Designing a nanobody against YtxJ

The target is the bacillithiol system redox-active protein YtxJ from Flavobacteriia, possibly a single domain of it.

Target sequence: MNWTVLEGTADLHALEAASGDRGFLVLKHSTRCPVSSQAALSLQRWEAPADTPPLFLVYVVEDRSLSLAMADRWEVRHESPQLLWWLNGKIQHHTSHFEVRGTTISAWMDQTIAPNLG

Starting nanobody (both chains are numbered sequentially): QVKLEESGGGLVQAGGSLRLSCAASGRTFSISLIGWFRQTPGKERELVAAINLYRGKPHYADSVKGRFTISRDNAKSTVYLQMNSLKPEDTAVYYCAALDPDEDEMYWGPGTQVTVSS

Co-folded model of the target and the binder:
């Protein structure tokens, strides 16, 4: 799947306000960590369904202040690699390290799509 | 900063066992993930086993599941890799590695050679 790299000055309020019905995914990626590099490669190669939320990537070393602001704002302990799904005003799901892969996103979508939004 | 030192490598016949140790020293209180990678000449380092120190759940590469066991001694900041039923394909330099998410740093030991003869 493709992703958009967040600039270090990105406004998290604006990101949330611009989100669609599916929210958005965030990948916290470390260029210093082979586990993170393998996770990013796995996601890049994953054939995402058309209704998959948009994925944003943050470089946790290069854009550390943005990365830490996410942990503070969303109240999720910082890790890398870390995958987060913001939906309906909050982080609905997050995982780290070896569970950061496309099949995790599929499982989250199956759990979330099944419920009626009404 | 964190220092990692491996021990326990050596020469062993196929079917034999070795136990690797990784002693961590320095600012170890923030390490979230610690484990073992291995590397053969001309190939990238590959994950062997790792343990998340917050969740306690070990993770293994498919090639070593059922044969290798990662464990830790909480009191000594030491991680062990018990390697049983060794195969010539397990011949590699084994590296201890640790992830500090507070500083987004990945620390590596100098490596220990494991040679499995047929």
């Amino acid at each position: 799947m493709n992703w958009t790299v967040l600039e270090g000055t990105a406004d998290l309020h604006a990101l949330e306000a611009a989100s669609g019905d599916r929210g958005f995914l965030v990948l916290k990626h470390s260029t210093r960590c082979p586990v993170s590099s393998q996770a990013a490669l796995s996601l890049q190669r994953w054939e995402a369904p058309a209704d998959t939320p948009p994925l944003f990537l943050v470089y946790v070393v290069e854009d550390r202040s943005l990365s830490l602001a996410m942990a503070d704002r969303w109240e999720v302990r910082h890790e890398s690699p870390q995958l987060l799904w913001w939906l309906n005003g909050k982080i609905q799901h997050h995982t780290s390290h070896f569970e950061v892969r496309g099949t995790t996103i599929s499982a989250w979508m199956d759990q979330t799509i099944a419920p009626n939004l009404g | 900063q964190v220092k990692l030192e491996e021990s326990g490598g050596g020469l062993v016949q196929a079917g034999g066992s070795l136990r690797l140790s990784c002693a961590a020293s320095g600012r170890t209180f923030s390490i979230s993930l610690i484990g073992w990678f291995r590397q053969t000449p001309g190939k990238e380092r590959e994950l062997v086993a790792a343990i998340n120190l917050y969740r306690g759940k070990p993770h293994y590469a498919d090639s070593v599941k059922g044969r290798f066991t990662i464990s830790r001694d909480n009191a000594k900041s030491t991680v062990y890799l018990q390697m049983n039923s060794l195969k010539p394909e397990d011949t590699a330099v084994y590296y201890c590695a640790a992830l500090d998410p507070d500083e987004d740093e990945m620390y590596w030991g100098p490596g220990t050679q494991v040679t499995v003869s047929s």

All structures and outcomes here are computed predictions of interface quality, and none has been checked by experiment.

What does E103I do in the binder's CDR3, where Glu103 only grazes the target's Arg64? The mutant outperforms the starting design in silico and becomes the running best. Ile103 lies lightly against the target's Val61 and Arg64. Nearby, the binder's Asp104 gains hydrogen bonds to the target's Ser30 and Ser80, and the binder's Met106 reaches the target's Cys33. The benefit probably comes from a better-seated loop, since isoleucine itself touches so little.

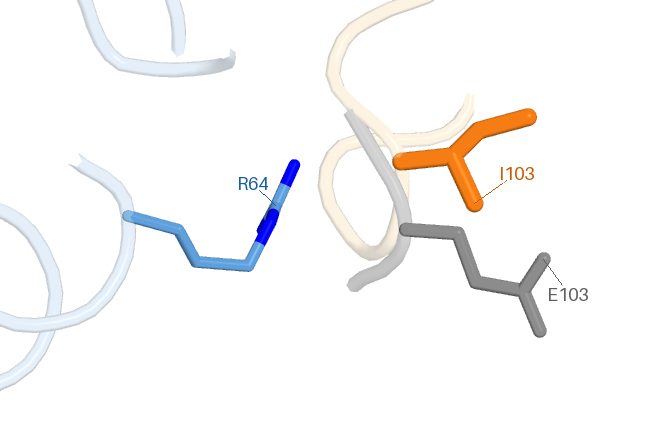
E103I beside the target's Arg64, with the old side chain gray, the new one orange and target residues blue. Here and below, any dashes link polar atoms that lie close in one sampled model; the description keeps to bonds found in a majority of the models.

How does L99Y fare, replacing a CDR3 leucine that rests on the target's Cys33? It underperforms the running best by a wide margin in silico. Tyr99 touches the target's Cys33 and Ser80, but the binder's Asp104 loses its bonds to Ser30 and Ser80. In this setting, the larger ring seems to unsettle the neighboring aspartate.

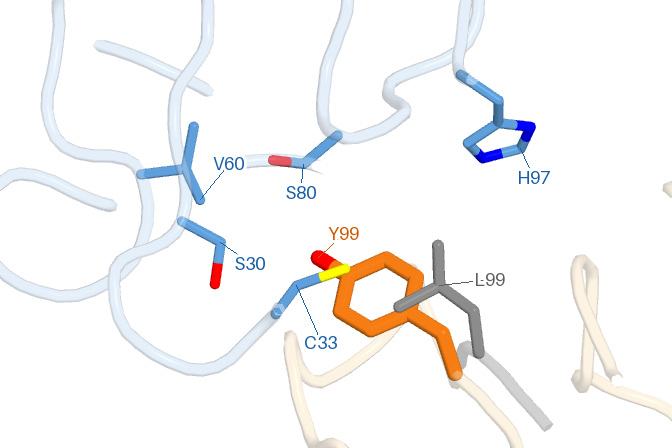
L99Y with the target's Ser30, Cys33, Val60, Ser80 and His97.

What happens when D104E lengthens that CDR3 aspartate? Asp104 forms a salt bridge with the target's Arg64, lies against Val60 and His78, and hydrogen-bonds to His78, Ser80 and, through backbone, Ser30. Computed performance falls far below the running best. Glu104 keeps the His78 and Ser80 bonds and touches Val60 and Val61, but the salt bridge disappears and the backbone bond moves to Arg32. The binder's Leu99 and Met106 both leave the target's Cys33, suggesting that the extra length displaces the loop.

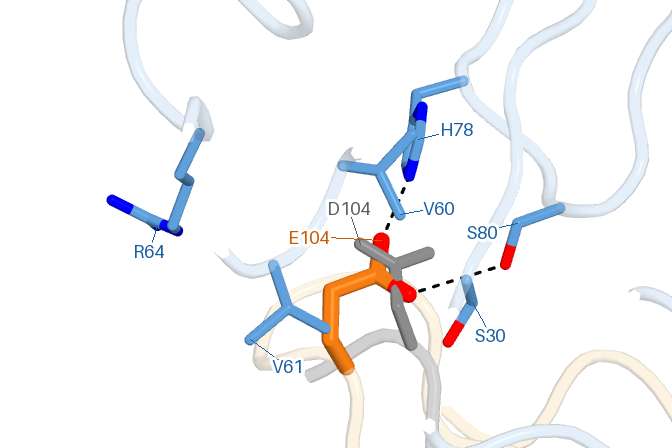
D104E with the target's Ser30, Val60, Val61, Arg64, His78 and Ser80.

What if D104E comes with N52S, at a CDR2 asparagine that just brushes the target's Glu79 and His97? The pair underperforms the running best in silico. Ser52 hydrogen-bonds to the target's His97, while Glu104 again lacks the aspartate's links to Ser30 and Arg64. The deficit is smaller than with D104E alone, so serine may compensate in part.

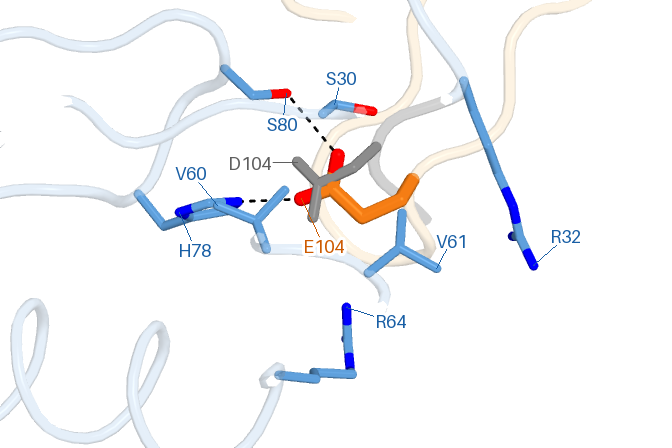
D104E with the target's Ser30, Arg32, Val60, Val61, Arg64, His78 and Ser80.

How do L99Y and D104E behave together, replacing both the leucine on the target's Cys33 and the aspartate paired with its Arg64? The design is level with the running best in silico and is not kept. Tyr99 now hydrogen-bonds to the target's Ser30 and leans on Arg32 and Cys33, while Glu104 makes its backbone bond to Arg32. Two individually costly mutations thus offset each other, plausibly because tyrosine takes over the Ser30 site that residue 104 vacates.

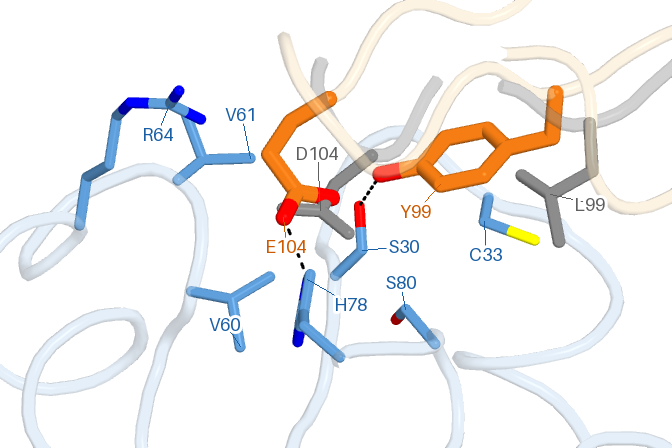
L99Y and D104E with the target's Ser30, Cys33, Val60, Val61, Arg64, His78 and Ser80.

What is the effect of K57I, at a CDR2 lysine that forms a salt bridge with the target's Glu99? Computed performance is essentially unchanged, and the running best stays. Ile57 finds no lasting partner, while the binder's Tyr54 gains contact with the target's Glu79. The bridge appears dispensable, as solvent-exposed ion pairs often are.

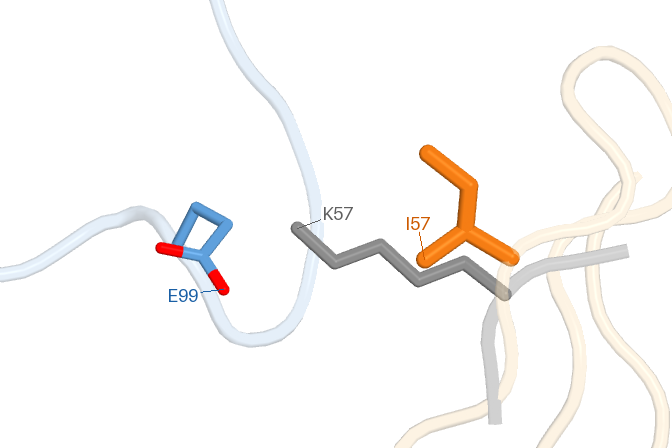
K57I with the target's Glu99.

What comes of combining Y54R with D104E? Tyr54, in CDR2, touches and hydrogen-bonds to the target's Arg77, and Asp104 still holds its network around Ser30 and Arg64. In silico, this combination underperforms the running best. Arg54 forms a salt bridge with the target's Glu79 and bonds to the His78 backbone, but also sits near the like-charged Arg77. Glu104 again gives up Ser30 and Arg64. That is the likelier cost, since D104E alone does even worse.

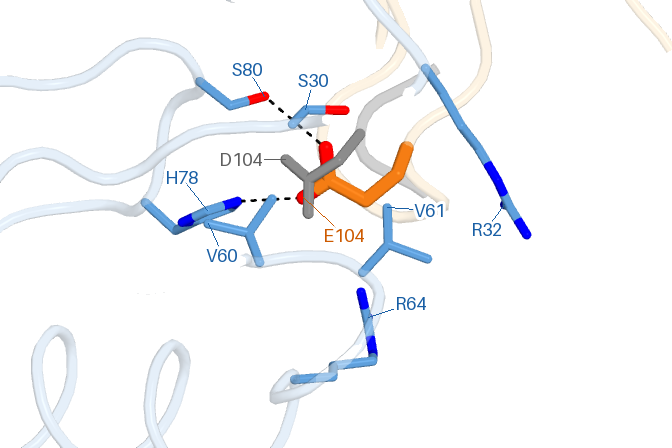
D104E with the target's Ser30, Arg32, Val60, Val61, Arg64, His78 and Ser80.

How does D104H compare, putting a ring in place of the aspartate that bonds to the target's Ser30, Arg64, His78 and Ser80? It underperforms severely in silico. The mutant cannot be placed reliably on the target, so its contacts are unknown. A bulky side chain without negative charge presumably suits this site poorly.

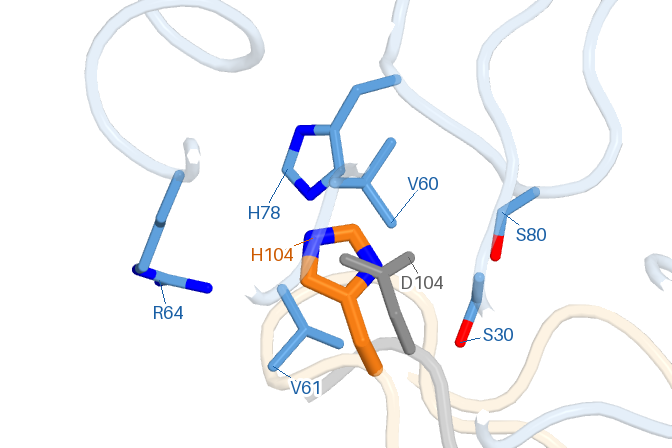
D104H with the target's Ser30, Val60, Val61, Arg64, His78 and Ser80.

What do L53T and Y54D do in CDR2, where Leu53 has no regular partner and Tyr54 engages the target's Arg77? Together they outperform the running best in silico, and both are carried forward. Thr53 stays clear of the target, and Asp54 lies near the target's Glu79, a pairing that should repel. Elsewhere, the binder's Leu33 reaches the target's Val35, and the binder's Arg55 forms a salt bridge with the target's Glu99. The mutated residues' own contacts do not explain the gain, and neither can be credited alone.

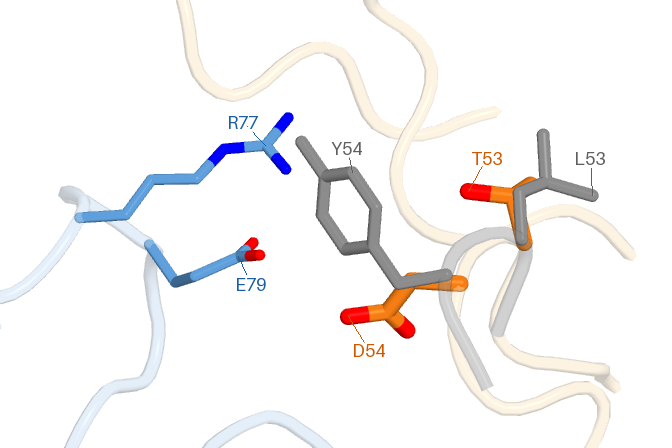
L53T and Y54D with the target's Arg77 and Glu79.

What about L99I with D102R in CDR3, where Leu99 contacts the target's Cys33 and Asp102 makes a backbone hydrogen bond with its Arg64? The result is a design that underperforms the running best in silico. Ile99 touches the target's Cys33 and Val35, and Arg102 keeps the backbone bond, but the binder's Arg55 loses its new salt bridge. A positive charge near Arg64 or branching at position 99 could be responsible, and this trial cannot separate them.

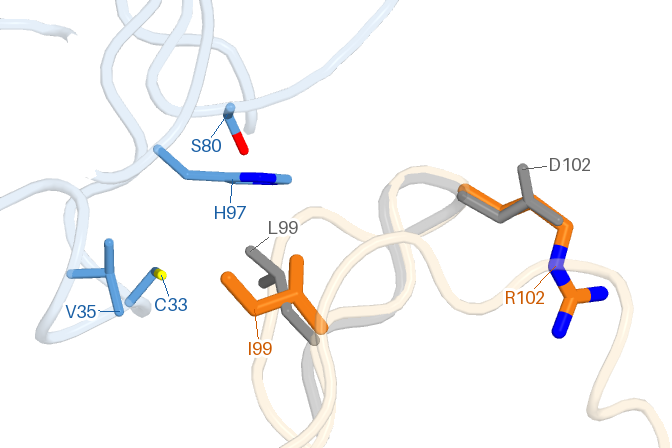
L99I and D102R with the target's Cys33, Val35, Ser80 and His97.

How does A50L work out, enlarging a CDR2 alanine that sits against the target's Phe98? It underperforms in silico, leaving the running best in place. Leu50 still touches Phe98, but the binder's Leu47 no longer does, and the binder's Arg55 shifts from the target's Glu99 to Glu79 and His97. The small alanine probably leaves room for the aromatic ring to nestle among several side chains.

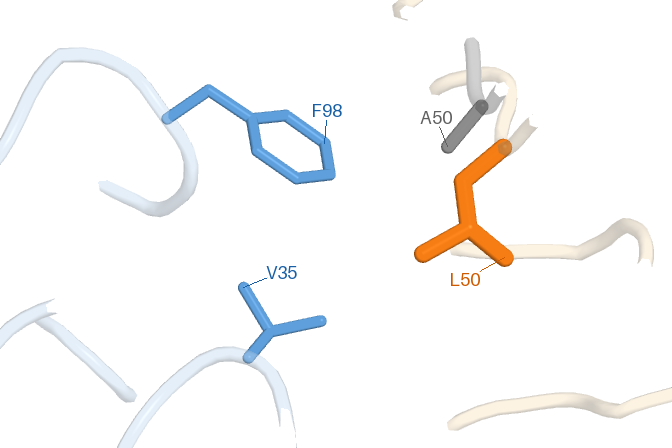
A50L with the target's Val35 and Phe98.

What do L99Y and D104E give now that the binder carries Thr53 and Asp54? As before, Leu99 meets the target's Cys33, and Asp104 bonds to Ser30, Arg64, His78 and Ser80. Here the pair outperforms the running best in silico and is kept. Tyr99 hydrogen-bonds to the target's Ser30 and contacts Arg32, Cys33 and Ser80. Glu104 lies on Val60 and Val61 and bonds to His78, Ser80 and, through backbone, Arg32. The binder's Arg55 also gains hydrogen bonds to the target's Ser96 and His97. Since the same pair was neutral earlier, the altered CDR2 seems to let this CDR3 arrangement pay off.

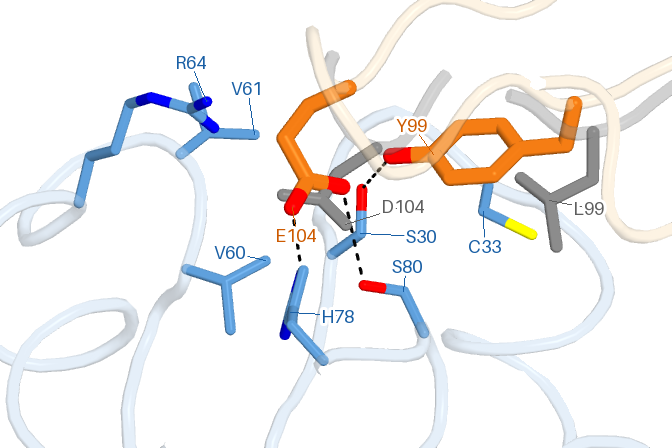
L99Y and D104E with the target's Ser30, Cys33, Val60, Val61, Arg64, His78 and Ser80.

How does CDR2 respond to N52S and P58I, given that Asn52 now hydrogen-bonds to the target's His97 and Pro58 has no stable contact? The double mutant underperforms the running best in silico. Ser52 keeps the His97 bond and Ile58 finds no partner, but the binder's Arg55 lets go of Ser96 and His97, and its Glu104 lets go of Ser80. Losing the rigid proline may loosen the loop, though the serine's share is unknown.

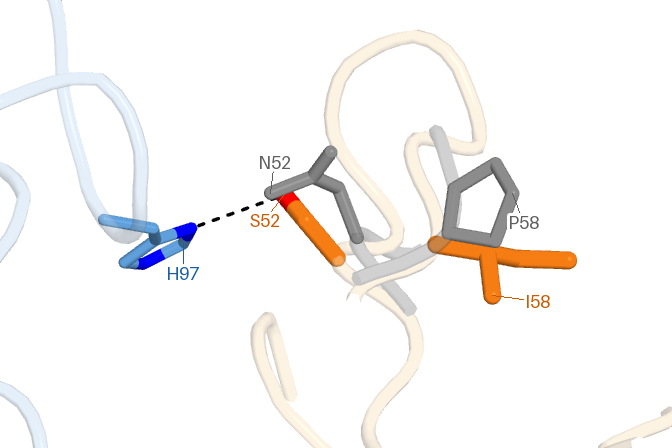
N52S and P58I with the target's His97.

What follows from D54R and K57I, replacing the binder's aspartate near the target's Glu79 and its lysine paired with Glu99? In silico the design matches the running best, and neither mutation is kept. Arg54 forms a salt bridge with Glu79 but approaches the target's positive Arg77. Ile57 makes no steady contact, and the binder's Arg55 loses its His97 bond. Gains and losses may cancel, and with both charges nearby on the target, either charge at position 54 meets some repulsion.

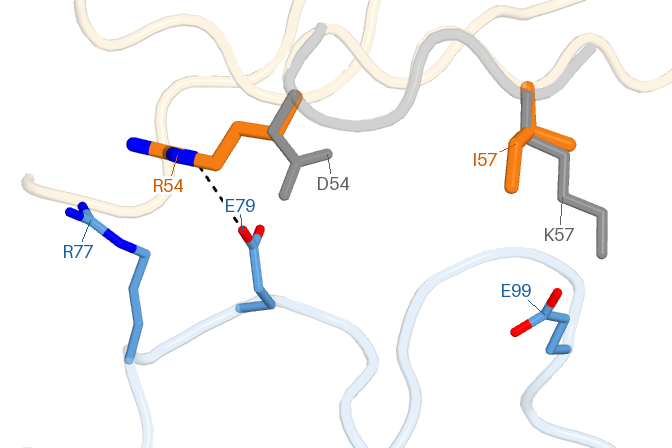
D54R and K57I with the target's Arg77, Glu79 and Glu99.

What does E104N do to the binder's glutamate, which touches the target's Val60 and Val61 and bonds to Arg32, His78 and Ser80? The mutant underperforms the running best in silico. Asn104 retains His78 and Val61 and bonds to the Val60 backbone, but loses Arg32 and Ser80, while the binder's Tyr99 also slips off Arg32. The shorter, neutral amide apparently cannot sustain the same network.

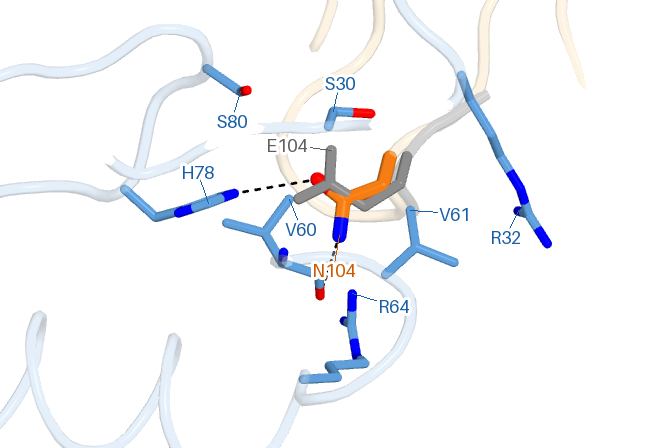
E104N with the target's Ser30, Arg32, Val60, Val61, Arg64, His78 and Ser80.

How do H59W and Y99S fare, when His59 in CDR2 rests on the target's Phe98 and Tyr99 spans its Ser30, Arg32, Cys33 and Ser80? They underperform the running best heavily in silico. Trp59 still meets Phe98, but Ser99 only skims Cys33. The binder also loses the hydrogen bonds from its Ser32 to Glu79 and from its Arg55 to Ser96. Removing the tyrosine is the likelier cause, although tryptophan's bulk may contribute.

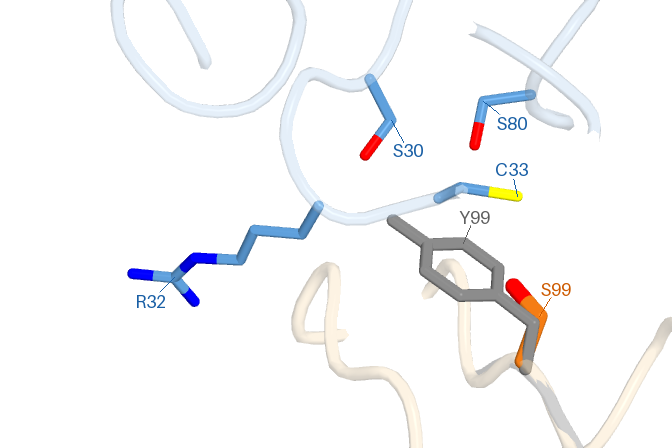
Y99S with the target's Ser30, Arg32, Cys33 and Ser80.

The best design overall carries L53T, Y54D, L99Y, E103I and D104E. It far outperforms the start in silico, and its interface is predicted with confidence.

Final sequence: QVKLEESGGGLVQAGGSLRLSCAASGRTFSISLIGWFRQTPGKERELVAAINTDRGKPHYADSVKGRFTISRDNAKSTVYLQMNSLKPEDTAVYYCAAYDPDIEEMYWGPGTQVTVSS

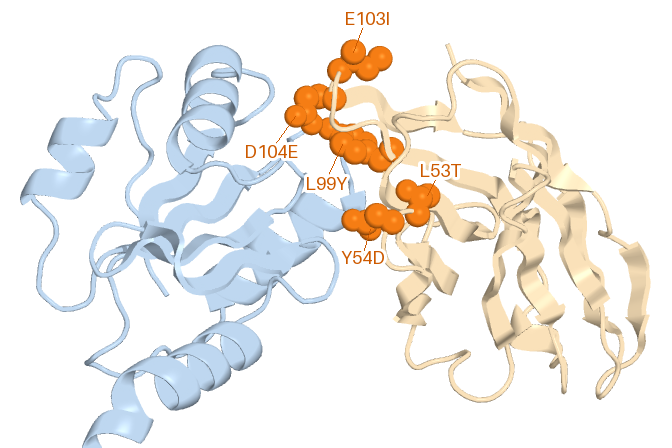
The final complex, with the target pale blue, the binder pale orange and side chains that differ from the start as orange spheres.

The predictions favor a binder whose CDR3 fits the target patch around Ser30, Arg32, Cys33, Val60, His78 and Ser80. Binder position 104 does best with an acidic side chain matched to position 99: aspartate with leucine or, better once Thr53 and Asp54 are present, glutamate with tyrosine. Isoleucine is preferred over glutamate at 103, and the binder's Glu105 supplies a salt bridge to the target's Arg32.

In the modelled complex, the binder's Leu33, Leu47, small Ala50 and His59 surround the target's Phe98, while its Phe37 and Met106 cover the target's Pro34. The binder's polar Ser32, Asn52 and Arg55 add hydrogen bonds to the target's Glu79, Ser96 and His97. Salt bridges from binder positions 54 and 57 show no clear predicted benefit.

The predictions argue against leucine at 50, histidine or asparagine at 104, and changing only one member of the 99 and 104 pair. Serine at 99, arginine at 102 and isoleucine at 58 also merit caution, although each was tried only alongside another mutation.